Mutating a nanobody against a Saccharibacillus DUF4253 domain-containing protein

Target sequence: MLDEQVPASASRGTETSAALPDRAWIERNEEEALLLLDLPEKQAWTAPLVVPMGGYNECPQPLDQAVMFRDWQRRFGAVPAAVTEDSWLLRVKQRPETDEEALDLAKEHFIFCQYVLESFQTIGQYAAYLKTAGTWEFWWD

Starting nanobody: QVQLVESGGGLVQAGGSLRLSCAASGFTISTAVMAWYRQAPGKEREWVAAIRPRRGYTKYADSVKGRFTISRDNAKNTVYLQMNSLKPEDTAVYYCYVLGKGRYWGQGTQVTVSA

Folding the sequences together gives this model.
Amino acid sequence: MLDEQVPASASRGTETSAALPDRAWIERNEEEALLLLDLPEKQAWTAPLVVPMGGYNECPQPLDQAVMFRDWQRRFGAVPAAVTEDSWLLRVKQRPETDEEALDLAKEHFIFCQYVLESFQTIGQYAAYLKTAGTWEFWWD
Amino acid sequence: QVQLVESGGGLVQAGGSLRLSCAASGFTISTAVMAWYRQAPGKEREWVAAIRPRRGYTKYADSVKGRFTISRDNAKNTVYLQMNSLKPEDTAVYYCYVLGKGRYWGQGTQVTVSA
């Protein structure tokens, strides 16, 4: 159900932090998470090539992950903050400012990882969330 | 063919409890994201809770966190929503939802919480 109307607000029920992984994410992944605290910022987008994960189900190959991370770092200052065997957590410096920009980003996220809609009925709701989100979570089974 | 059948709805007084069930067929629930949504009269459908495949990590909307618990019984291929400390604001049709190789909805079950 890909309703593209962007509501005034939407929430995942957790957070809007632009900092390191929040407490809820850490508690969910504490036994399996690797925090990327020392990765040089200009080369942060290369993390999938250094700590590769994926290659099963709908998870993109590491090279495709890096291409997307490079583009998102350029556009939003998005940098990897943590990785597990099946997930990425990115910290974001800049957010889409308009509904159109947010919707475009939401579509890019959905193509990259369909599970971004885990707690959103529509892509428009996810887009509204992205206008205030400080972190992006991607995961595959 | 994927099918989701909800049950367990009804009328309950504020402060009471209900347990909803979602019997699934046509797929194995431990391989998909299972979720509950709800829709109150005149409002948009909203996400309530989810349980992830395999390890079963759970996640809740802020409005229900601490009061509702999503769980599953893989042997019965059934997902549950235990709803405690119910409020009139919880009155809605509750839908079971699966996000897996496809996205499917149940028919819904009515929950009415009286003051």

The modelled site on this DUF4253 protein centres on target Tyr115 through Gln121, including the acidic Glu118, with Arg28, Glu137, Trp139 and Asp141 alongside. The nanobody meets it with both its CDR loops and its framework. Numbering is sequential along each chain and follows no antibody scheme. All structures and binding outcomes here are computed, not measured. Each variant is compared with the reference, the best design so far.

The first variant is R52W+L99N. In CDR2, Arg52 forms salt bridges with target Glu118 and Glu137 and lies against Trp139, while Leu99 in CDR3 touches target Tyr115. Predicted binding is greatly reduced, and no reliable pose emerges. Losing the charge pairs or the hydrophobic contact could each be responsible.

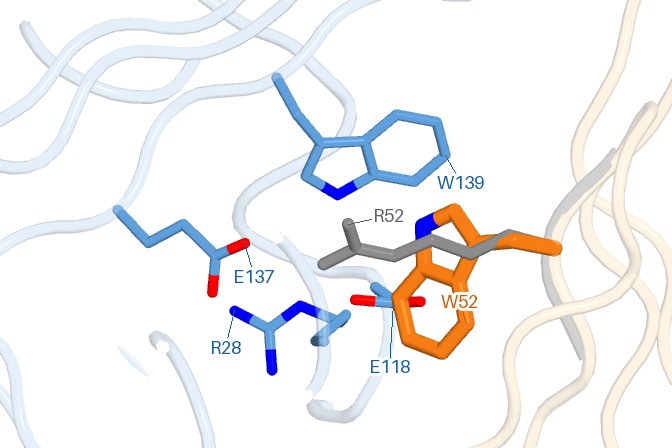
R52W overlaid on the reference pose near target Arg28, Glu118, Glu137 and Trp139, with the old side chain gray, the new one orange and target residues blue. Dashes in these pictures mark polar contacts in a single prediction; the text follows the consensus of the predictions, so the two can differ.

P53E replaces a CDR2 proline resting on target Trp139 and Asp141. The calculation disfavors it and cannot place the binder with confidence. A carboxylate beside Asp141 is probably repelled, and the loop may also miss proline's rigidity.

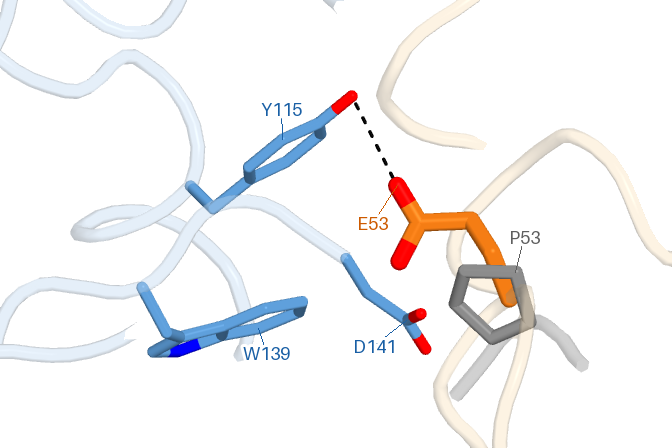
P53E beside target Tyr115, Trp139 and Asp141.

Y57R changes a CDR2 tyrosine that contacts target Arg28. Predicted binding is improved, making this the reference. Arg57 finds no stable partner, but the pose shifts: binder Ala50 meets target Glu118 and binder Arg54 pairs with target Glu58, while Arg52 loses its bridge to Glu137. The benefit appears to be indirect.

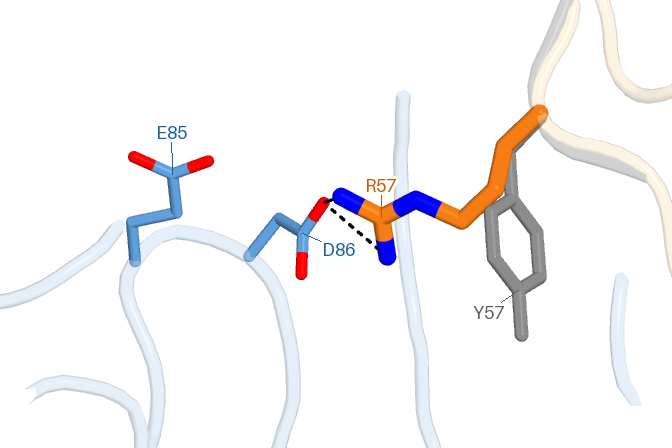
Y57R near target Glu85 and Asp86, with the old binder overlaid on the new pose.

In CDR3, Y97R replaces a tyrosine that only grazes target Leu117, Phe120 and Gln121. This variant is disfavored. Arg97 hydrogen bonds to the Gln121 backbone, but binder Arg103 loses its own bond to that backbone and its contact with Leu117. The two arginines may be competing for one spot.

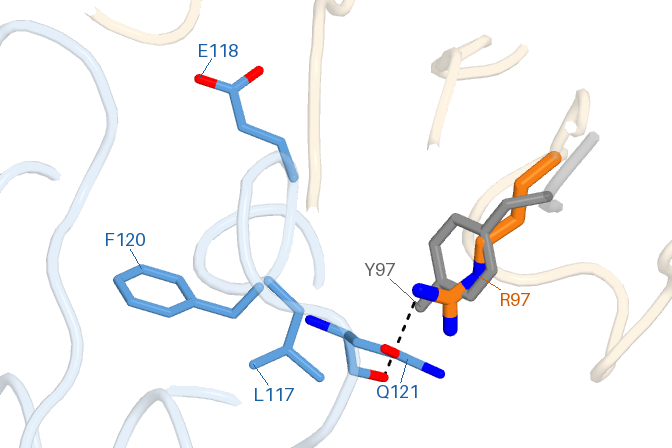
Y97R with target Leu117, Glu118, Phe120 and Gln121.

A50L+R57Q alters two CDR2 residues, the alanine against target Glu118 and the unpartnered arginine. The calculation favors the pair, and both carry forward. The pose moves again, with Leu50 on Glu118 and Gln57 on target Arg28. Binder Arg52 regains target Glu137, while Arg54 lets go of Glu58. Fuller packing or the restored salt bridge may help, but neither mutation can be credited alone.

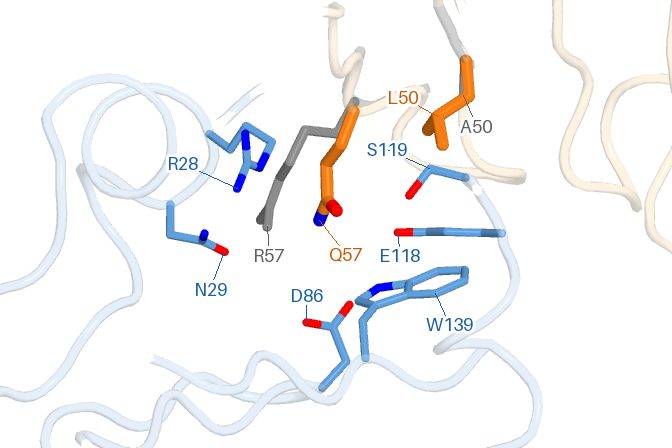
A50L+R57Q near target Arg28, Glu118, Ser119 and Trp139, with the old binder overlaid on the new pose.

L99Y exchanges the CDR3 leucine, now touching target Tyr115 and Glu118. Predicted binding improves, and the mutation is kept. Tyr99 retains both contacts, adds target Met1, Gln114 and Leu117, and hydrogen bonds to the Gln114 backbone. A ring with a polar tip seems well suited to covering this helix and reaching its main chain.

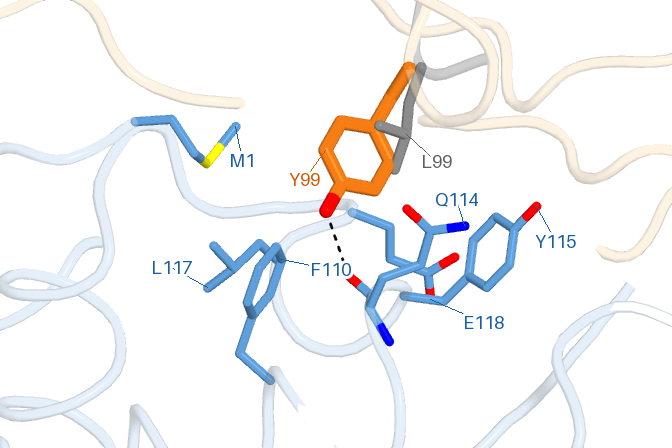
L99Y among target Met1, Gln114, Tyr115, Leu117 and Glu118.

V33R+R103I changes a CDR1 valine on target Tyr115 and a CDR3 arginine now on target Met1. The pair is strongly disfavored, leaving no trustworthy pose. Arginine may be too long and polar for the valine's place, though the second mutation could also contribute.

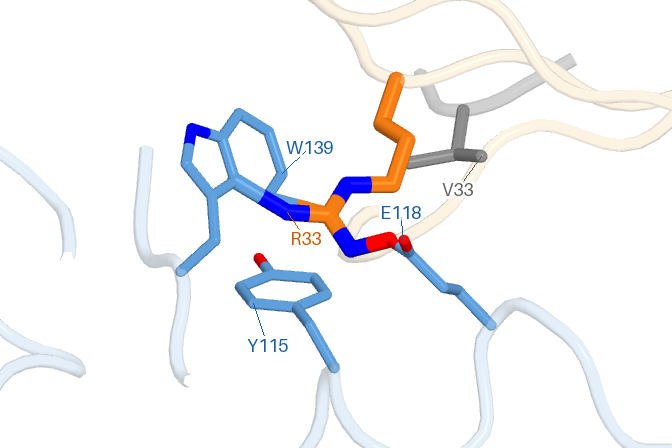
V33R beside target Tyr115, Glu118 and Trp139.

Back in CDR2, R54K+Q57Y replaces an arginine now bridging target Asp86 and Asp141, along with the glutamine on target Arg28. Predicted binding is reduced. Tyr57 still contacts Arg28, but Lys54 scarcely reaches Asp141. Lysine probably cannot span two carboxylates as arginine's broad head does, although its effect is not isolated here.

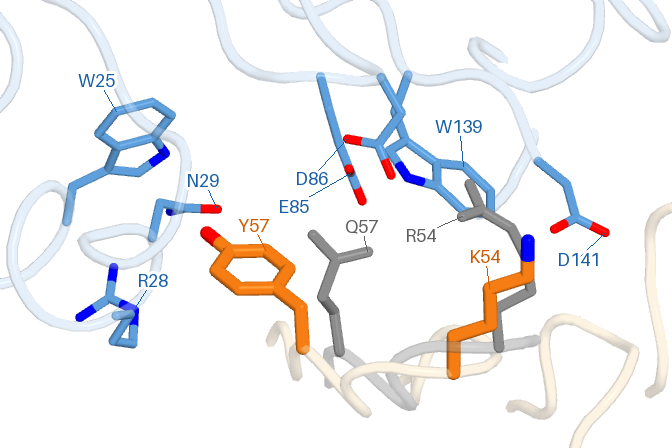
R54K+Q57Y with target Arg28, Asp86 and Asp141.

R54L changes only that arginine between target Asp86 and Asp141. The calculation disfavors it heavily and gives no dependable pose. Leucine cannot form either salt bridge, which suggests these charge pairs matter a good deal.

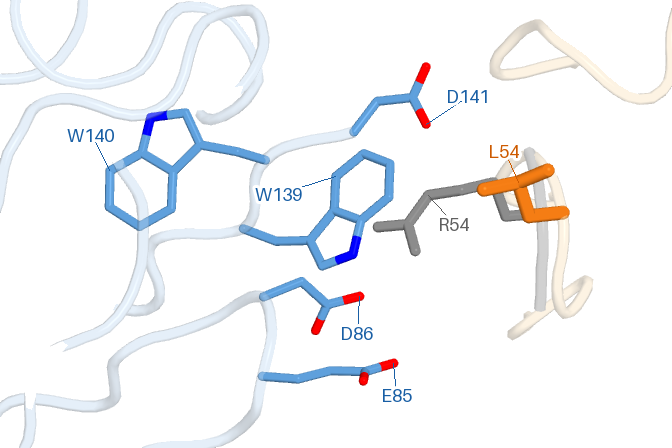
R54L overlaid on the reference pose near target Glu85, Asp86 and Asp141.

Y99V swaps the tyrosine that spans target Met1, Gln114, Tyr115, Leu117 and Glu118. The result is reduced predicted binding. Val99 merely brushes Tyr115, and new hydrogen bonds from binder Tyr37 and Gln57 apparently cannot make up for the lost coverage.

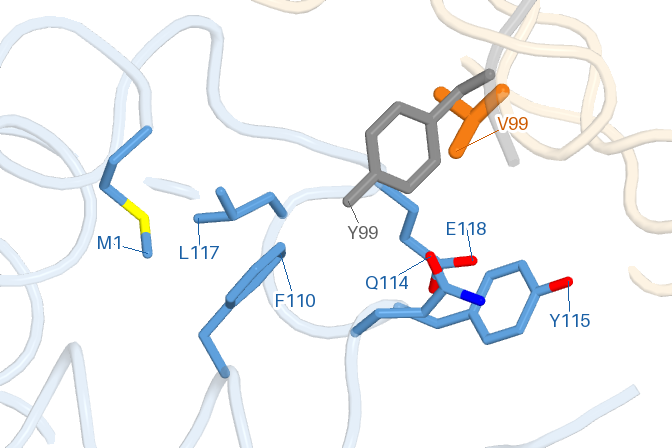
Y99V among target Met1, Gln114, Tyr115, Leu117 and Glu118.

L50K puts lysine where leucine sits against target Glu118 and Ser119. Predicted binding falls sharply, with no convincing pose. Despite the nearby acid, this position seems to need nonpolar packing, perhaps because stripping water from a charge is costly.

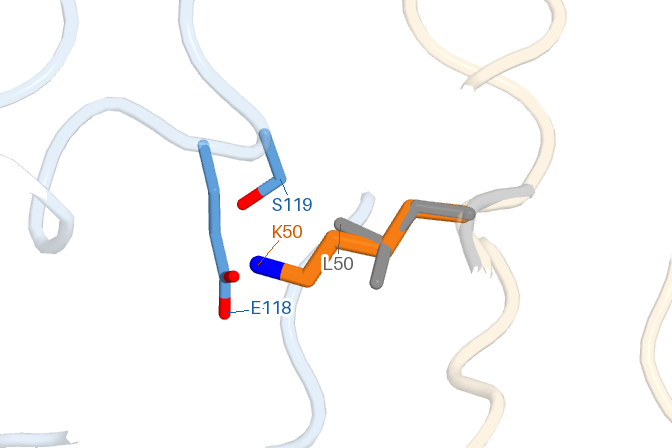
L50K overlaid on the reference pose beside target Glu118 and Ser119.

With Y99K, lysine replaces the ring that lies along the target helix and bonds to the Gln114 backbone. It is strongly disfavored, and the binder's placement becomes uncertain. A flexible, charged chain is presumably a poor substitute for a flat packing surface.

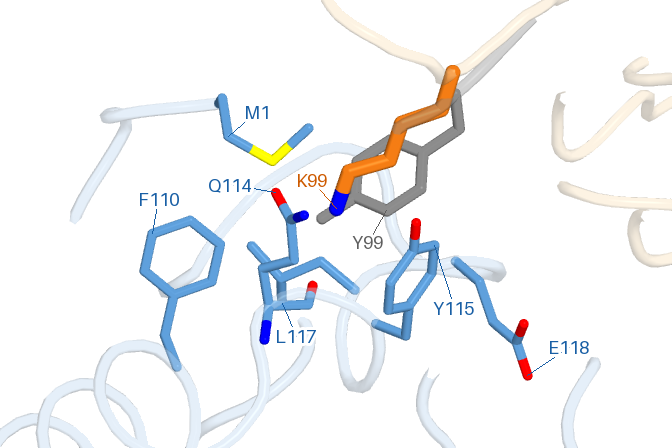
Y99K overlaid on the reference pose near target Gln114, Tyr115, Leu117 and Glu118.

L50R+R103H changes the leucine on target Glu118 and Ser119 and the arginine on target Met1. Predicted binding is much reduced. His103 keeps the Met1 contact and Arg50 forms a salt bridge with Glu118, but binder Lys59 loses its own bridge to that glutamate. The new charge may simply displace an existing one while giving up the Ser119 contact. That would agree with L50K, though His103 may share the blame.

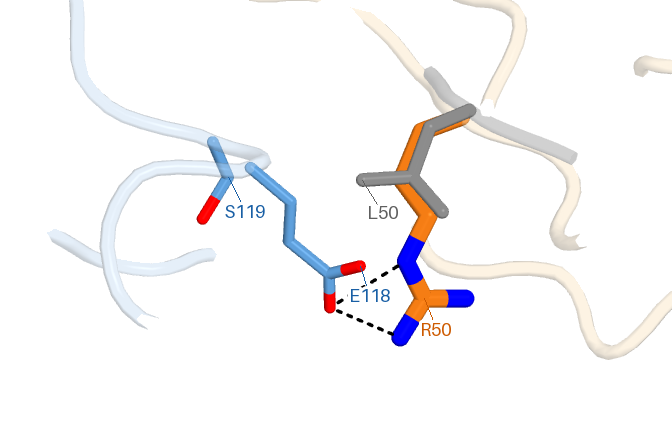
L50R beside target Glu118 and Ser119.

Y99W+R103I replaces two CDR3 residues touching target Met1, including the tyrosine bonded to target Gln114. The calculation disfavors this by a wide margin. In a shifted pose, Trp99 touches only target Tyr115 and Glu118, Ile103 has no lasting contact, and framework Arg45 loses target Gln121. Aromatic character alone may be insufficient at position 99, but the two mutations cannot be separated.

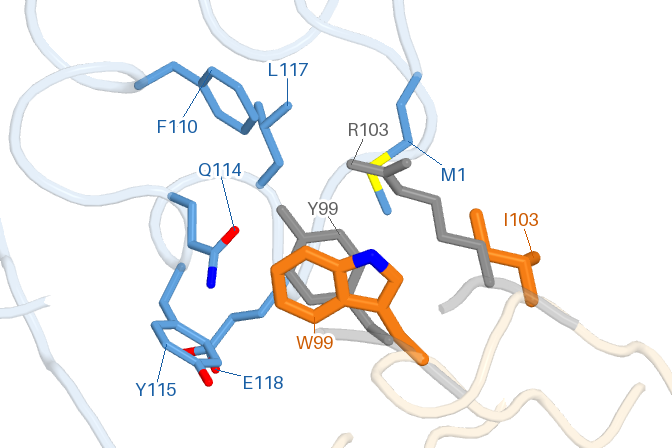
Y99W+R103I with target Met1, Gln114, Tyr115 and Glu118.

Y97R+R103Q changes a tyrosine that now just skims target Met1 and the arginine resting on that same residue. Predicted binding is improved, and this becomes the reference. Arg97 hydrogen bonds to the backbones of target Leu117, Glu118 and Phe120, framework Tyr37 also bonds to Phe120, and Gln103 makes only glancing contact. Since Y97R alone is disfavored earlier, removing the neighbouring arginine may let Arg97 settle in, though the intervening mutations could matter too.

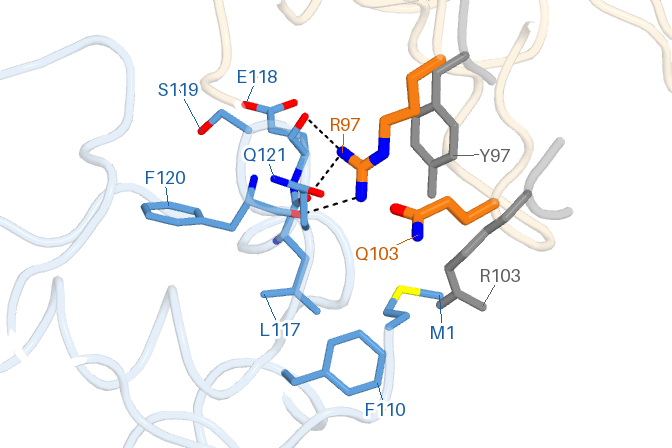
Y97R+R103Q near target Met1, Leu117, Glu118, Phe120 and Gln121.

The best design overall is A50L+Y57Q+Y97R+L99Y+R103Q, with a confidently modelled interface and predicted binding greatly improved over the start.

Final sequence: QVQLVESGGGLVQAGGSLRLSCAASGFTISTAVMAWYRQAPGKEREWVALIRPRRGQTKYADSVKGRFTISRDNAKNTVYLQMNSLKPEDTAVYYCRVYGKGQYWGQGTQVTVSA

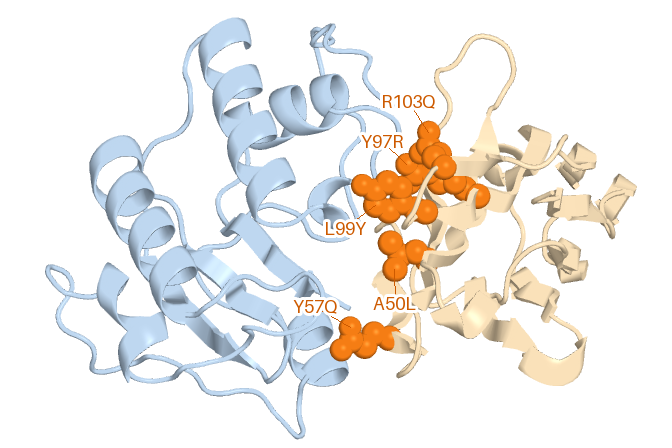
The final complex, with the target pale blue, the binder pale orange and mutated side chains as orange spheres.

For this target, the predictions favor a basic CDR2 facing the acidic residues. In the final model, binder Arg52 and Lys59 pair with target Glu118 and Glu137, binder Arg54 with target Asp141, and binder Arg55 with target Glu32, Glu85 and Asp86. Nonpolar residues sit among these charges: binder Val33 on target Tyr115, Leu50 on target Glu118 and Ser119, and Pro53 on target Trp139. In CDR3, the calculation prefers side chains that reach the target backbone, namely tyrosine at 99 and arginine at 97, the latter accompanied by glutamine at 103. Framework Tyr37, Arg45 and Trp105, never varied here, surround target Gln121.

The predictions argue against a positive charge at binder position 50, an acid at 53, giving up the arginine at 54, and a small or charged residue at 99. They also suggest checking whether a new arginine would take over a partner that a neighbouring residue already holds.